Designing a nanobody against a glycosyl transferase

The target was a glycosyl transferase from Pseudomonadota: MNAKPINVVCIKWGEKYPAYYVNRLYRGVTRFLDRPFAFHCFTDRGEGIDDGVVLHDLPREDFEADLLAAMQRRGRKGAWRKVSLFRPGLAGMEGQMLGFDLDVVITGDLAPIVDTAPEKVAMRREWRYAWKGQPGGHGSVFVFDPAKHPYLYEDFARDPAGAVAANKGSEQYYTSMSAYRRGELVYLPGDMVSSFKYDAARLFPLNHLLPPRLPGNCRVMCFHGRPKMEEAVEGFRAGPLDSTLAADWLRRYWVEA

The starting nanobody, numbered sequentially along its chain, was: EVQLVESGGGLVQPGGSLTLSCAASGFTFRILEMAWYRQAPGKKRELVAGIDRDGTAGYMDSVKGRFTISRDNAKNSVYLQMNSLRAEDTAVYYCAAGIIRRGRSLFYWGQGTLVTVSS

The two are predicted to dock like this:
Amino acid sequence: MNAKPINVVCIKWGEKYPAYYVNRLYRGVTRFLDRPFAFHCFTDRGEGIDDGVVLHDLPREDFEADLLAAMQRRGRKGAWRKVSLFRPGLAGMEGQMLGFDLDVVITGDLAPIVDTAPEKVAMRREWRYAWKGQPGGHGSVFVFDPAKHPYLYEDFARDPAGAVAANKGSEQYYTSMSAYRRGELVYLPGDMVSSFKYDAARLFPLNHLLPPRLPGNCRVMCFHGRPKMEEAVEGFRAGPLDSTLAADWLRRYWVEA
Amino acid sequence: EVQLVESGGGLVQPGGSLTLSCAASGFTFRILEMAWYRQAPGKKRELVAGIDRDGTAGYMDSVKGRFTISRDNAKNSVYLQMNSLRAEDTAVYYCAAGIIRRGRSLFYWGQGTLVTVSS
Repeated sequence: MNAKPINVVCIKWGEKYPAYYVNRLYRGVTRFLDRPFAFHCFTDRGEGIDDGVVLHDLPREDFEADLLAAMQRRGRKGAWRKVSLFRPGLAGMEGQMLGFDLDVVITGDLAPIVDTAPEKVAMRREWRYAWKGQPGGHGSVFVFDPAKHPYLYEDFARDPAGAVAANKGSEQYYTSMSAYRRGELVYLPGDMVSSFKYDAARLFPLNHLLPPRLPGNCRVMCFHGRPKMEEAVEGFRAGPLDSTLAADWLRRYWVEA
Repeated sequence: EVQLVESGGGLVQPGGSLTLSCAASGFTFRILEMAWYRQAPGKKRELVAGIDRDGTAGYMDSVKGRFTISRDNAKNSVYLQMNSLRAEDTAVYYCAAGIIRRGRSLFYWGQGTLVTVSS
């Protein structure tokens, strides 16, 4: 037991996601990460979160007022609080961090994701950037050691307004491009990290005949945009092109206790 | 641009069989999701059957067990085998194709082929 455990992290604030999102993510990681790990949740409300989760208060930052003002000037709501997780030594954490947004489902063994590039910043290539032939990562899953990439936090903390402005108001663009420009961004295997919207959902008209698929090598399913997991489990209808049948396989992977 | 051309429609007696074909051009066929719709006189166009790019097929309840959709990627074609035909299967049958391009769902229609089931 000489290796440091992997620090699995998530952040939850406000009312958007109930506590069972954290619990179900924690269960998925416990099921599919056969390595020593500690699961950390940074939150303003810990009620209902599983005892196995290490709870922390949301990080407080000297730059919060400046960040809020910069975001208001651009009319953007962002997950920029996520950058606080990149602070080296945050909450006494050392070694590799495996980070998730709350709106993901673990569907397979996470070891290959953790092992992709231990010395680099590993992120899923953002689907839309890829289609445009552009570099950049999606923020739903990231793997790196903050002590080896301190610039992700330190450059942001030095000038949050400048970082927001230079990166089109996008935290994931900031994070991935900061690593990319340093030659330190590596993409996770694309068939292991899937998009529900782009990879699982069926195209019109098959979305009315066939349930969403679970791609065979998927380890993490990302529910960015709509539907979210509750909607996908039940079936989601926003229009003829934006409808899905019930994704019954979610009942096997997105579970509490 | 995608072009879809249906063929194989005609007059057939109840209980008979007919095979519809849809030839696709102007795109890489194996990445298309394909479907058949039909429109009976005075009725709305309705989905009949679909097939994804891996060959997984789905059917509306009204045709399950009687119709089979299939695809041949080498011929850029999708087929609808219709067996045990009934008068209520009389309709113009349309081929449709779907794809995501640059984050948008796009779909295309053929011109239709008439199937008449009559004594």

Every structure and every effect on binding described here was computed, and none was measured.

1. Checked in silico, T56R/I99V looked like a wash, and the starting nanobody remained the baseline. In the binder's CDR2, T56 had rested against target L210, whereas R56 gave up that contact and brought a positive charge near target R202. In CDR3, valine at 99 only grazed target L203, as isoleucine had.

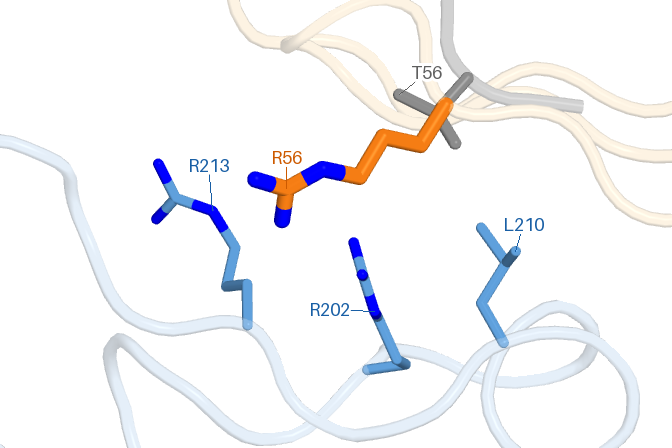
Binder substitution T56R, with the old side chain in gray, the new one in orange and target R202, L210 and R213 in blue. Only one of the repeated predictions is pictured each time, with dashes for its possible hydrogen bonds; the text counts only contacts that most of the models share.

2. Versus the baseline, E33D/G103L was predicted to bind about equally well, and it was not kept. In CDR1, E33 had lain against target L203 and L206 and hydrogen-bonded to the L203 backbone. The shorter aspartate retained only L206. In CDR3, G103 had brushed target W131, while leucine found no steady partner. Binder R53 also ceased to sit near the similarly charged target R213, which may have offset the losses.

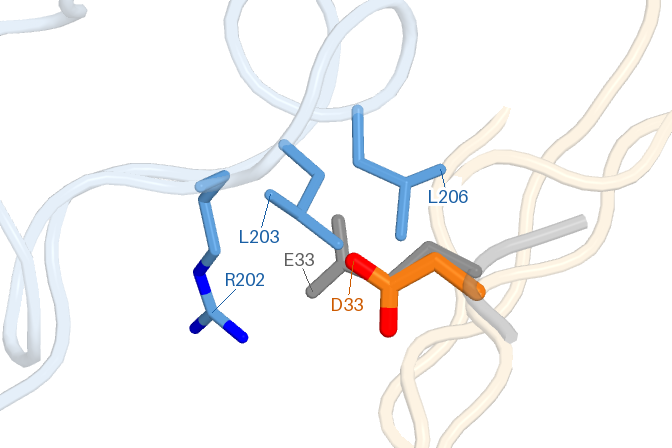
Binder substitution E33D with target R202, L203 and L206.

3. For binding to the target, G50L/G98N/F107L was predicted to be harmful, and the baseline stood. All three binder positions had made light contact: G50 in CDR2 with target L206 and L209, and G98 and F107 in CDR3 with target L203 and F204, respectively. The variant could not be placed reliably on the target. Leucine may have needed more room than position 50 offered, but its effect was not isolated.

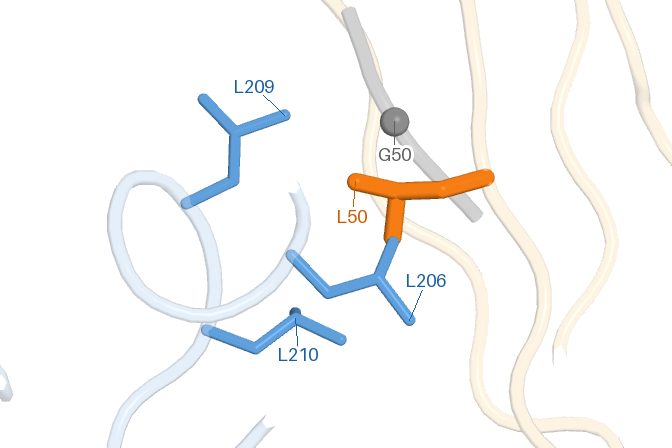
Binder substitution G50L with target L206, L209 and L210.

4. Following G50S/G58D/G98D, the modelled complex showed impaired binding, and the design was dropped. The three binder glycines had lain beside target leucines, with G58 of CDR2 next to L209 and L210. No trustworthy arrangement emerged for the variant. Burying aspartate against a nonpolar surface is costly, so the added charges were one plausible cause.

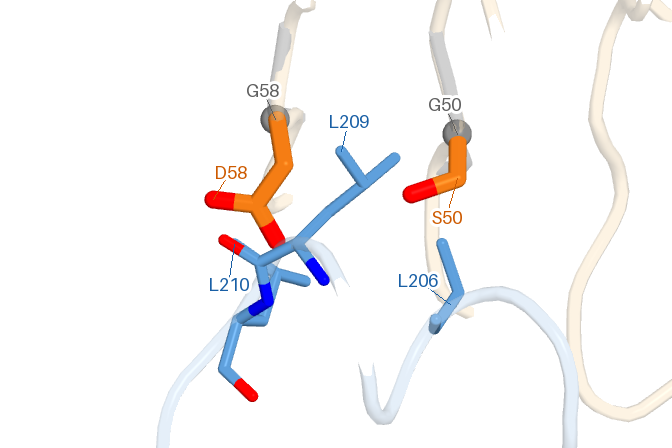
Binder substitutions G58D and G50S, overlaid on the baseline pose, with target L206, L209 and L210.

5. Introducing G98S/I99V/S105M was predicted to raise binding greatly, and this design became the baseline. All three substitutions lay in CDR3, at positions that had only skimmed target L203. S98 now pressed against L203 and hydrogen-bonded to the backbone of target F204, while M105 laid its flexible nonpolar chain on L203. V99 remained marginal. The contacts pointed to S98 and M105 as likely contributors, though neither was tested alone.

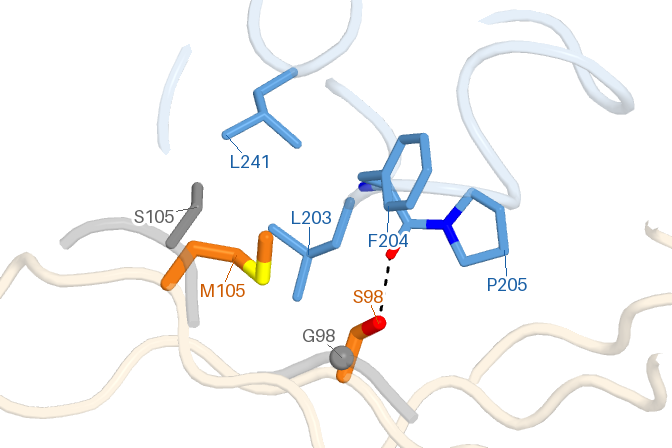
Binder substitutions G98S and S105M with target L203, F204, P205 and L241.

6. D54I probably left the binder holding the target about as tightly, by the prediction, and it was not carried forward. In the baseline, D54 of CDR2 had formed a salt bridge with target R213, whereas isoleucine made no lasting contact. The bridge therefore seemed to add little, as is common for charge pairs that compete with water.

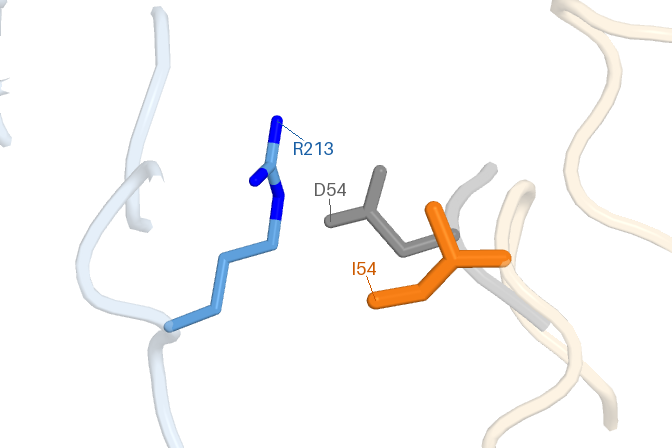
Binder substitution D54I with target R213.

7. Assessed in silico, A35F/R53A/F107W looked like a downgrade and was set aside. In CDR1, F35 reached target L206 as well as the P205 that alanine had touched. A53 removed a positive charge near target R213, and binder position 107 moved from target F204 to P205. Meanwhile, binder E33 lost its hydrogen bond and packing with target L203, and framework Y37 lost P205. The larger rings may have displaced useful neighbours.

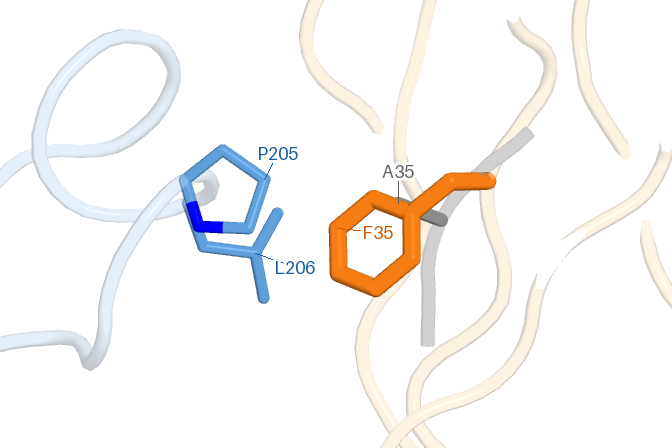
Binder substitution A35F with target P205 and L206.

8. Against the baseline, G50L/I51G/D54P was predicted to be a much weaker binder and was discarded. In CDR2, G50 had lightly touched target L206 and L209, I51 had grazed L206, and D54 had paired with target R213. The variant had no dependable pose from which to read contacts. Adding bulk, removing a side chain and inserting proline could together have distorted this segment.

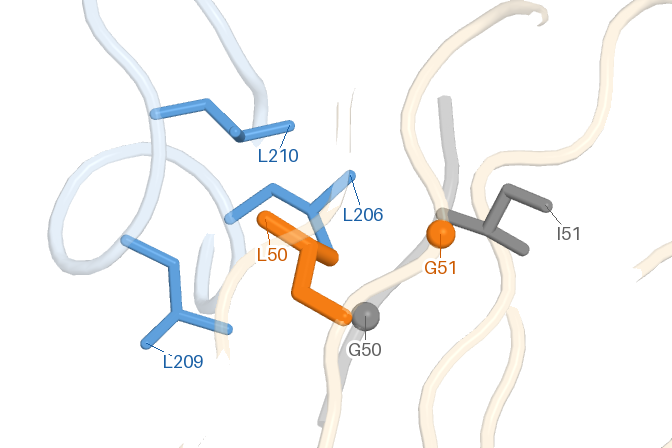
Binder substitutions G50L and I51G, overlaid on the baseline pose, with target L206, L209 and L210.

9. For predicted binding, M34Y/D52Y/G103T was very harmful, so the baseline was unchanged. Binder D52 had sat against target R202 and formed a salt bridge with it, while binder M34 and G103 had only brushed target L206 and W131, respectively. The variant's placement was uncertain. Tyrosine could not supply the charge at 52, although the other two substitutions may also have mattered.

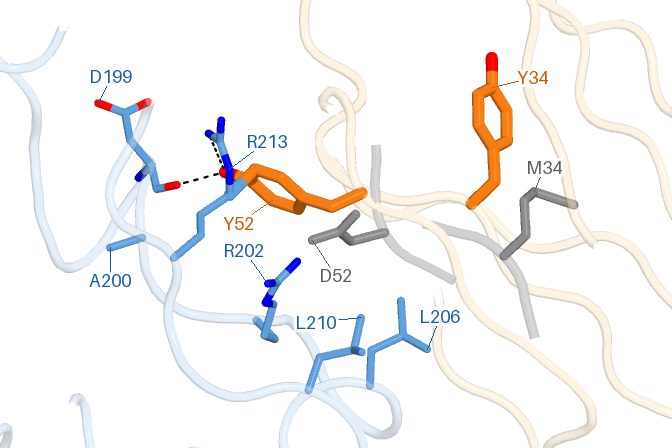
Binder substitutions D52Y and M34Y with target D199, A200, R202, L206, L210 and R213.

10. Following E33D/G103L, the complex showed improved binding in the model, and this became the baseline. As in design 2, binder D33 kept target L206 but surrendered the hydrogen bond and packing with L203. This time binder L103 settled against target R128 and W131, and binder F107 gained target P205. The same pair had been neutral before G98S/I99V/S105M, which suggested that the altered CDR3 positioned leucine to use the tryptophan's nonpolar surface.

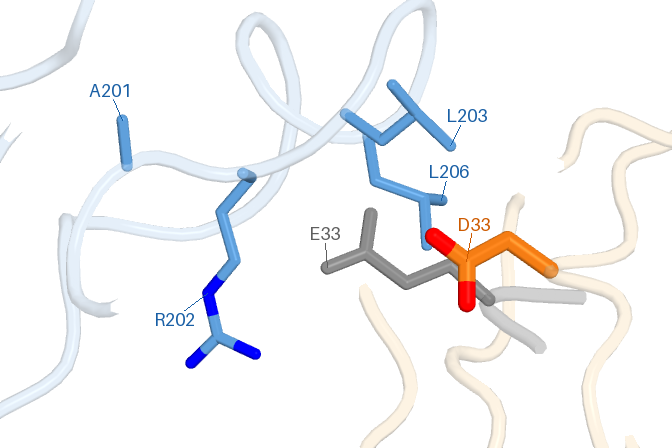
Binder substitution E33D with target A201, R202, L203 and L206.

11. Introducing D33R was computed to raise binding, and it joined the baseline. Binder D33 had touched only target L206, whereas arginine spanned L203 and L206. Binder D52 also gained contact with L206. Because this substitution stood alone, the gain could be assigned to it. R33 formed no salt bridge, so its advantage over aspartate plausibly came from laying a longer aliphatic stem across the leucines.

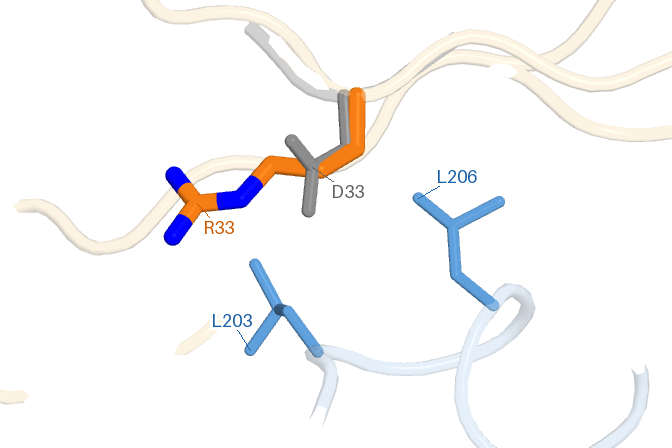
Binder substitution D33R with target L203 and L206.

12. In the prediction, T56F/V99Y/I100Y probably left the binder attached less tightly, and it was rejected. Binder F56 only grazed target L210, where threonine had packed, and Y99 lost the faint contact with target L203. Binder Y100 still lay on L203, but binder M105 no longer did, and Y37 lost target P205. Binder R53 also parted from target R213. The three aromatic rings appeared to disturb more packing than they supplied.

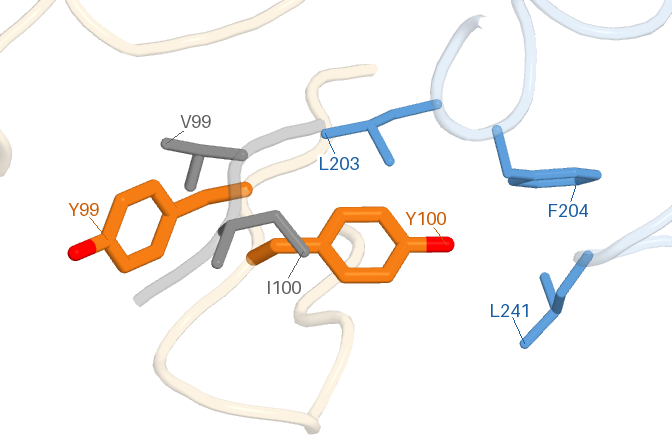
Binder substitutions I100Y and V99Y with target L203, F204 and L241.

13. Checked computationally, T56M/G58T/Y59H looked like a large downgrade and was not kept. In CDR2, M56 retained target L210, T58 packed against L209 and L210, and H59 lost a slight contact with L209. Binder R53 gained a hydrogen bond to the target D199 backbone, D54 a salt bridge with target R202, and L103 contact with target Y198. However, binder Y37 lost target P205, framework L47 lost target L209, and S98 lost its hydrogen bond to target F204. The new contacts apparently could not replace these.

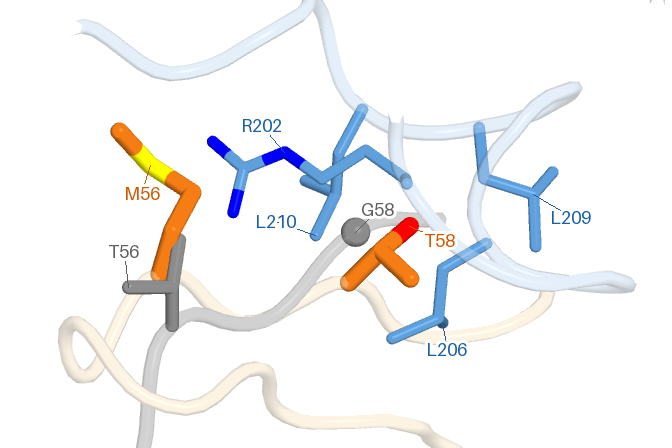
Binder substitutions G58T and T56M with target R202, L206, L209 and L210.

14. Compared with the baseline, D52N/G58A/L103I was expected to bind far more weakly and was dropped. Binder N52 lacked the salt bridge to target R202 and scarcely reached L206, A58 packed against target L209, and I103 lost leucine's contacts with target W131 and K132. The pose shifted: binder R33 and Y37 left target L206 and P205, respectively, for F204, while binder L47 gained target H208. Even conservative substitutions could thus rearrange the interface, though none could be blamed individually.

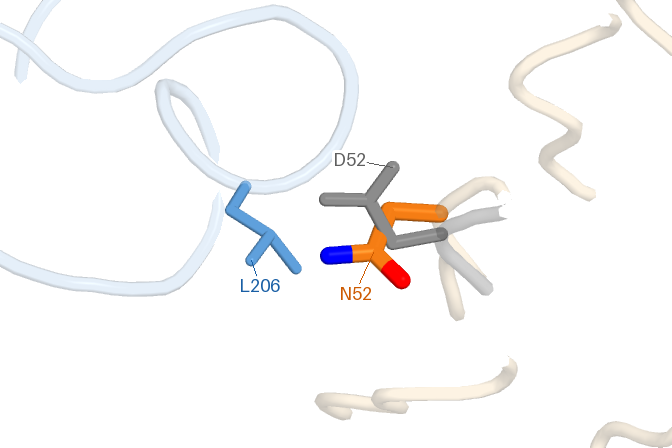
Binder substitution D52N with target L206, the baseline binder overlaid on the variant's pose.

15. For binding to the target, G58F was predicted to be very harmful, and glycine was retained. Binder G58 had lightly touched target L209 and L210, and with phenylalanine no reliable pose was found. A nonpolar ring suits leucines chemically, so lack of room or a backbone requirement for glycine was the likelier explanation. Either would fit the poorer designs carrying aspartate, threonine or alanine here.

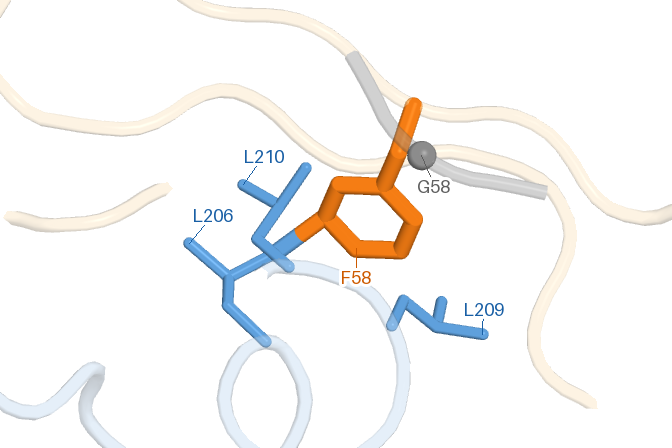
Binder substitution G58F with target L206, L209 and L210.

16. Following S98Y/F107I, the modelled complex showed impaired binding, and the baseline stood. Binder Y98 covered target F204 and P205 but lacked serine's backbone hydrogen bond. Binder F107 had packed on both residues, whereas isoleucine merely brushed F204. Binder R33 gained a hydrogen bond to the F204 backbone but left target L206, Y37 lost P205, and D52 lost its salt bridge with target R202. Moving the aromatic ring from 107 to 98 seemed to unsettle the wider interface.

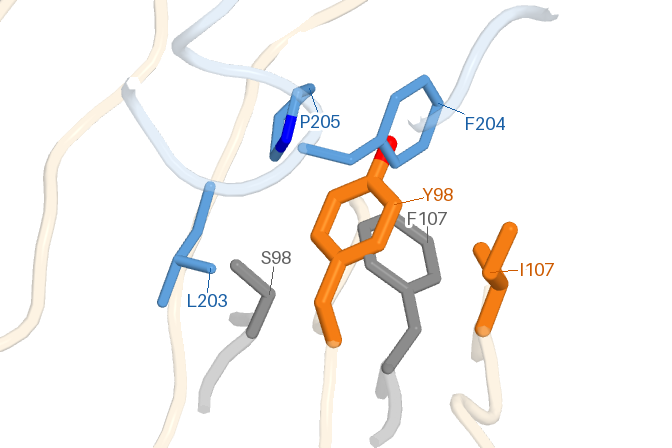
Binder substitutions S98Y and F107I with target L203, F204 and P205.

The best design overall was design 11, which carried E33R/G98S/I99V/G103L/S105M relative to the start. It was predicted to bind far better than the starting nanobody, with a confidently modelled interface.

Its sequence was: EVQLVESGGGLVQPGGSLTLSCAASGFTFRILRMAWYRQAPGKKRELVAGIDRDGTAGYMDSVKGRFTISRDNAKNSVYLQMNSLRAEDTAVYYCAASVIRRLRMLFYWGQGTLVTVSS

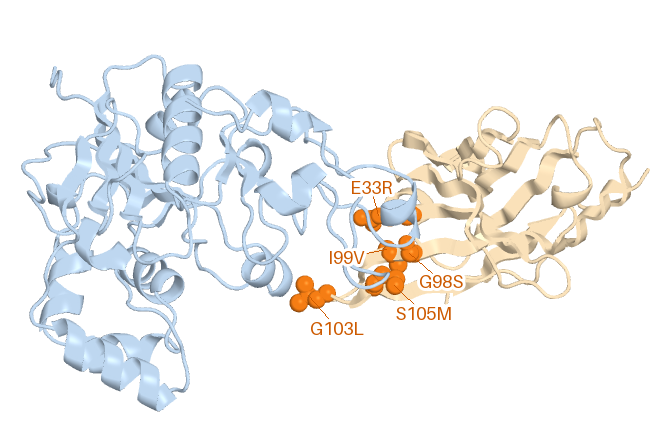
The final complex, with the target in pale blue, the binder in pale orange and side chains that differ from the start as orange spheres.

The predictions favored a binder that covered the target's nonpolar stretch of L203, F204, P205, L206, L209 and L210. In CDR3, this meant nonpolar I100 and M105 on target L203, with M105 also reaching L241, and aromatic F107 on F204 and P205. A small serine at 98 bonded to the target F204 backbone, and in that setting leucine at 103 extended the interface to target W131 and K132. Elsewhere in the binder, a long arginine at 33 spanned target L203 and L206, framework Y37 and L47 together covered P205 and L209, T56 met L210, and acidic D52 paired with R202. The salt bridge from binder D54 to target R213 appeared dispensable.

The predictions also favored keeping glycine at binder position 58 and, on evidence from combined substitutions only, glycine at 50 and aspartate at 52. They argued against adding aromatic bulk, since every design that introduced a new or larger ring fared worse, as did every design that pulled binder Y37 away from target P205.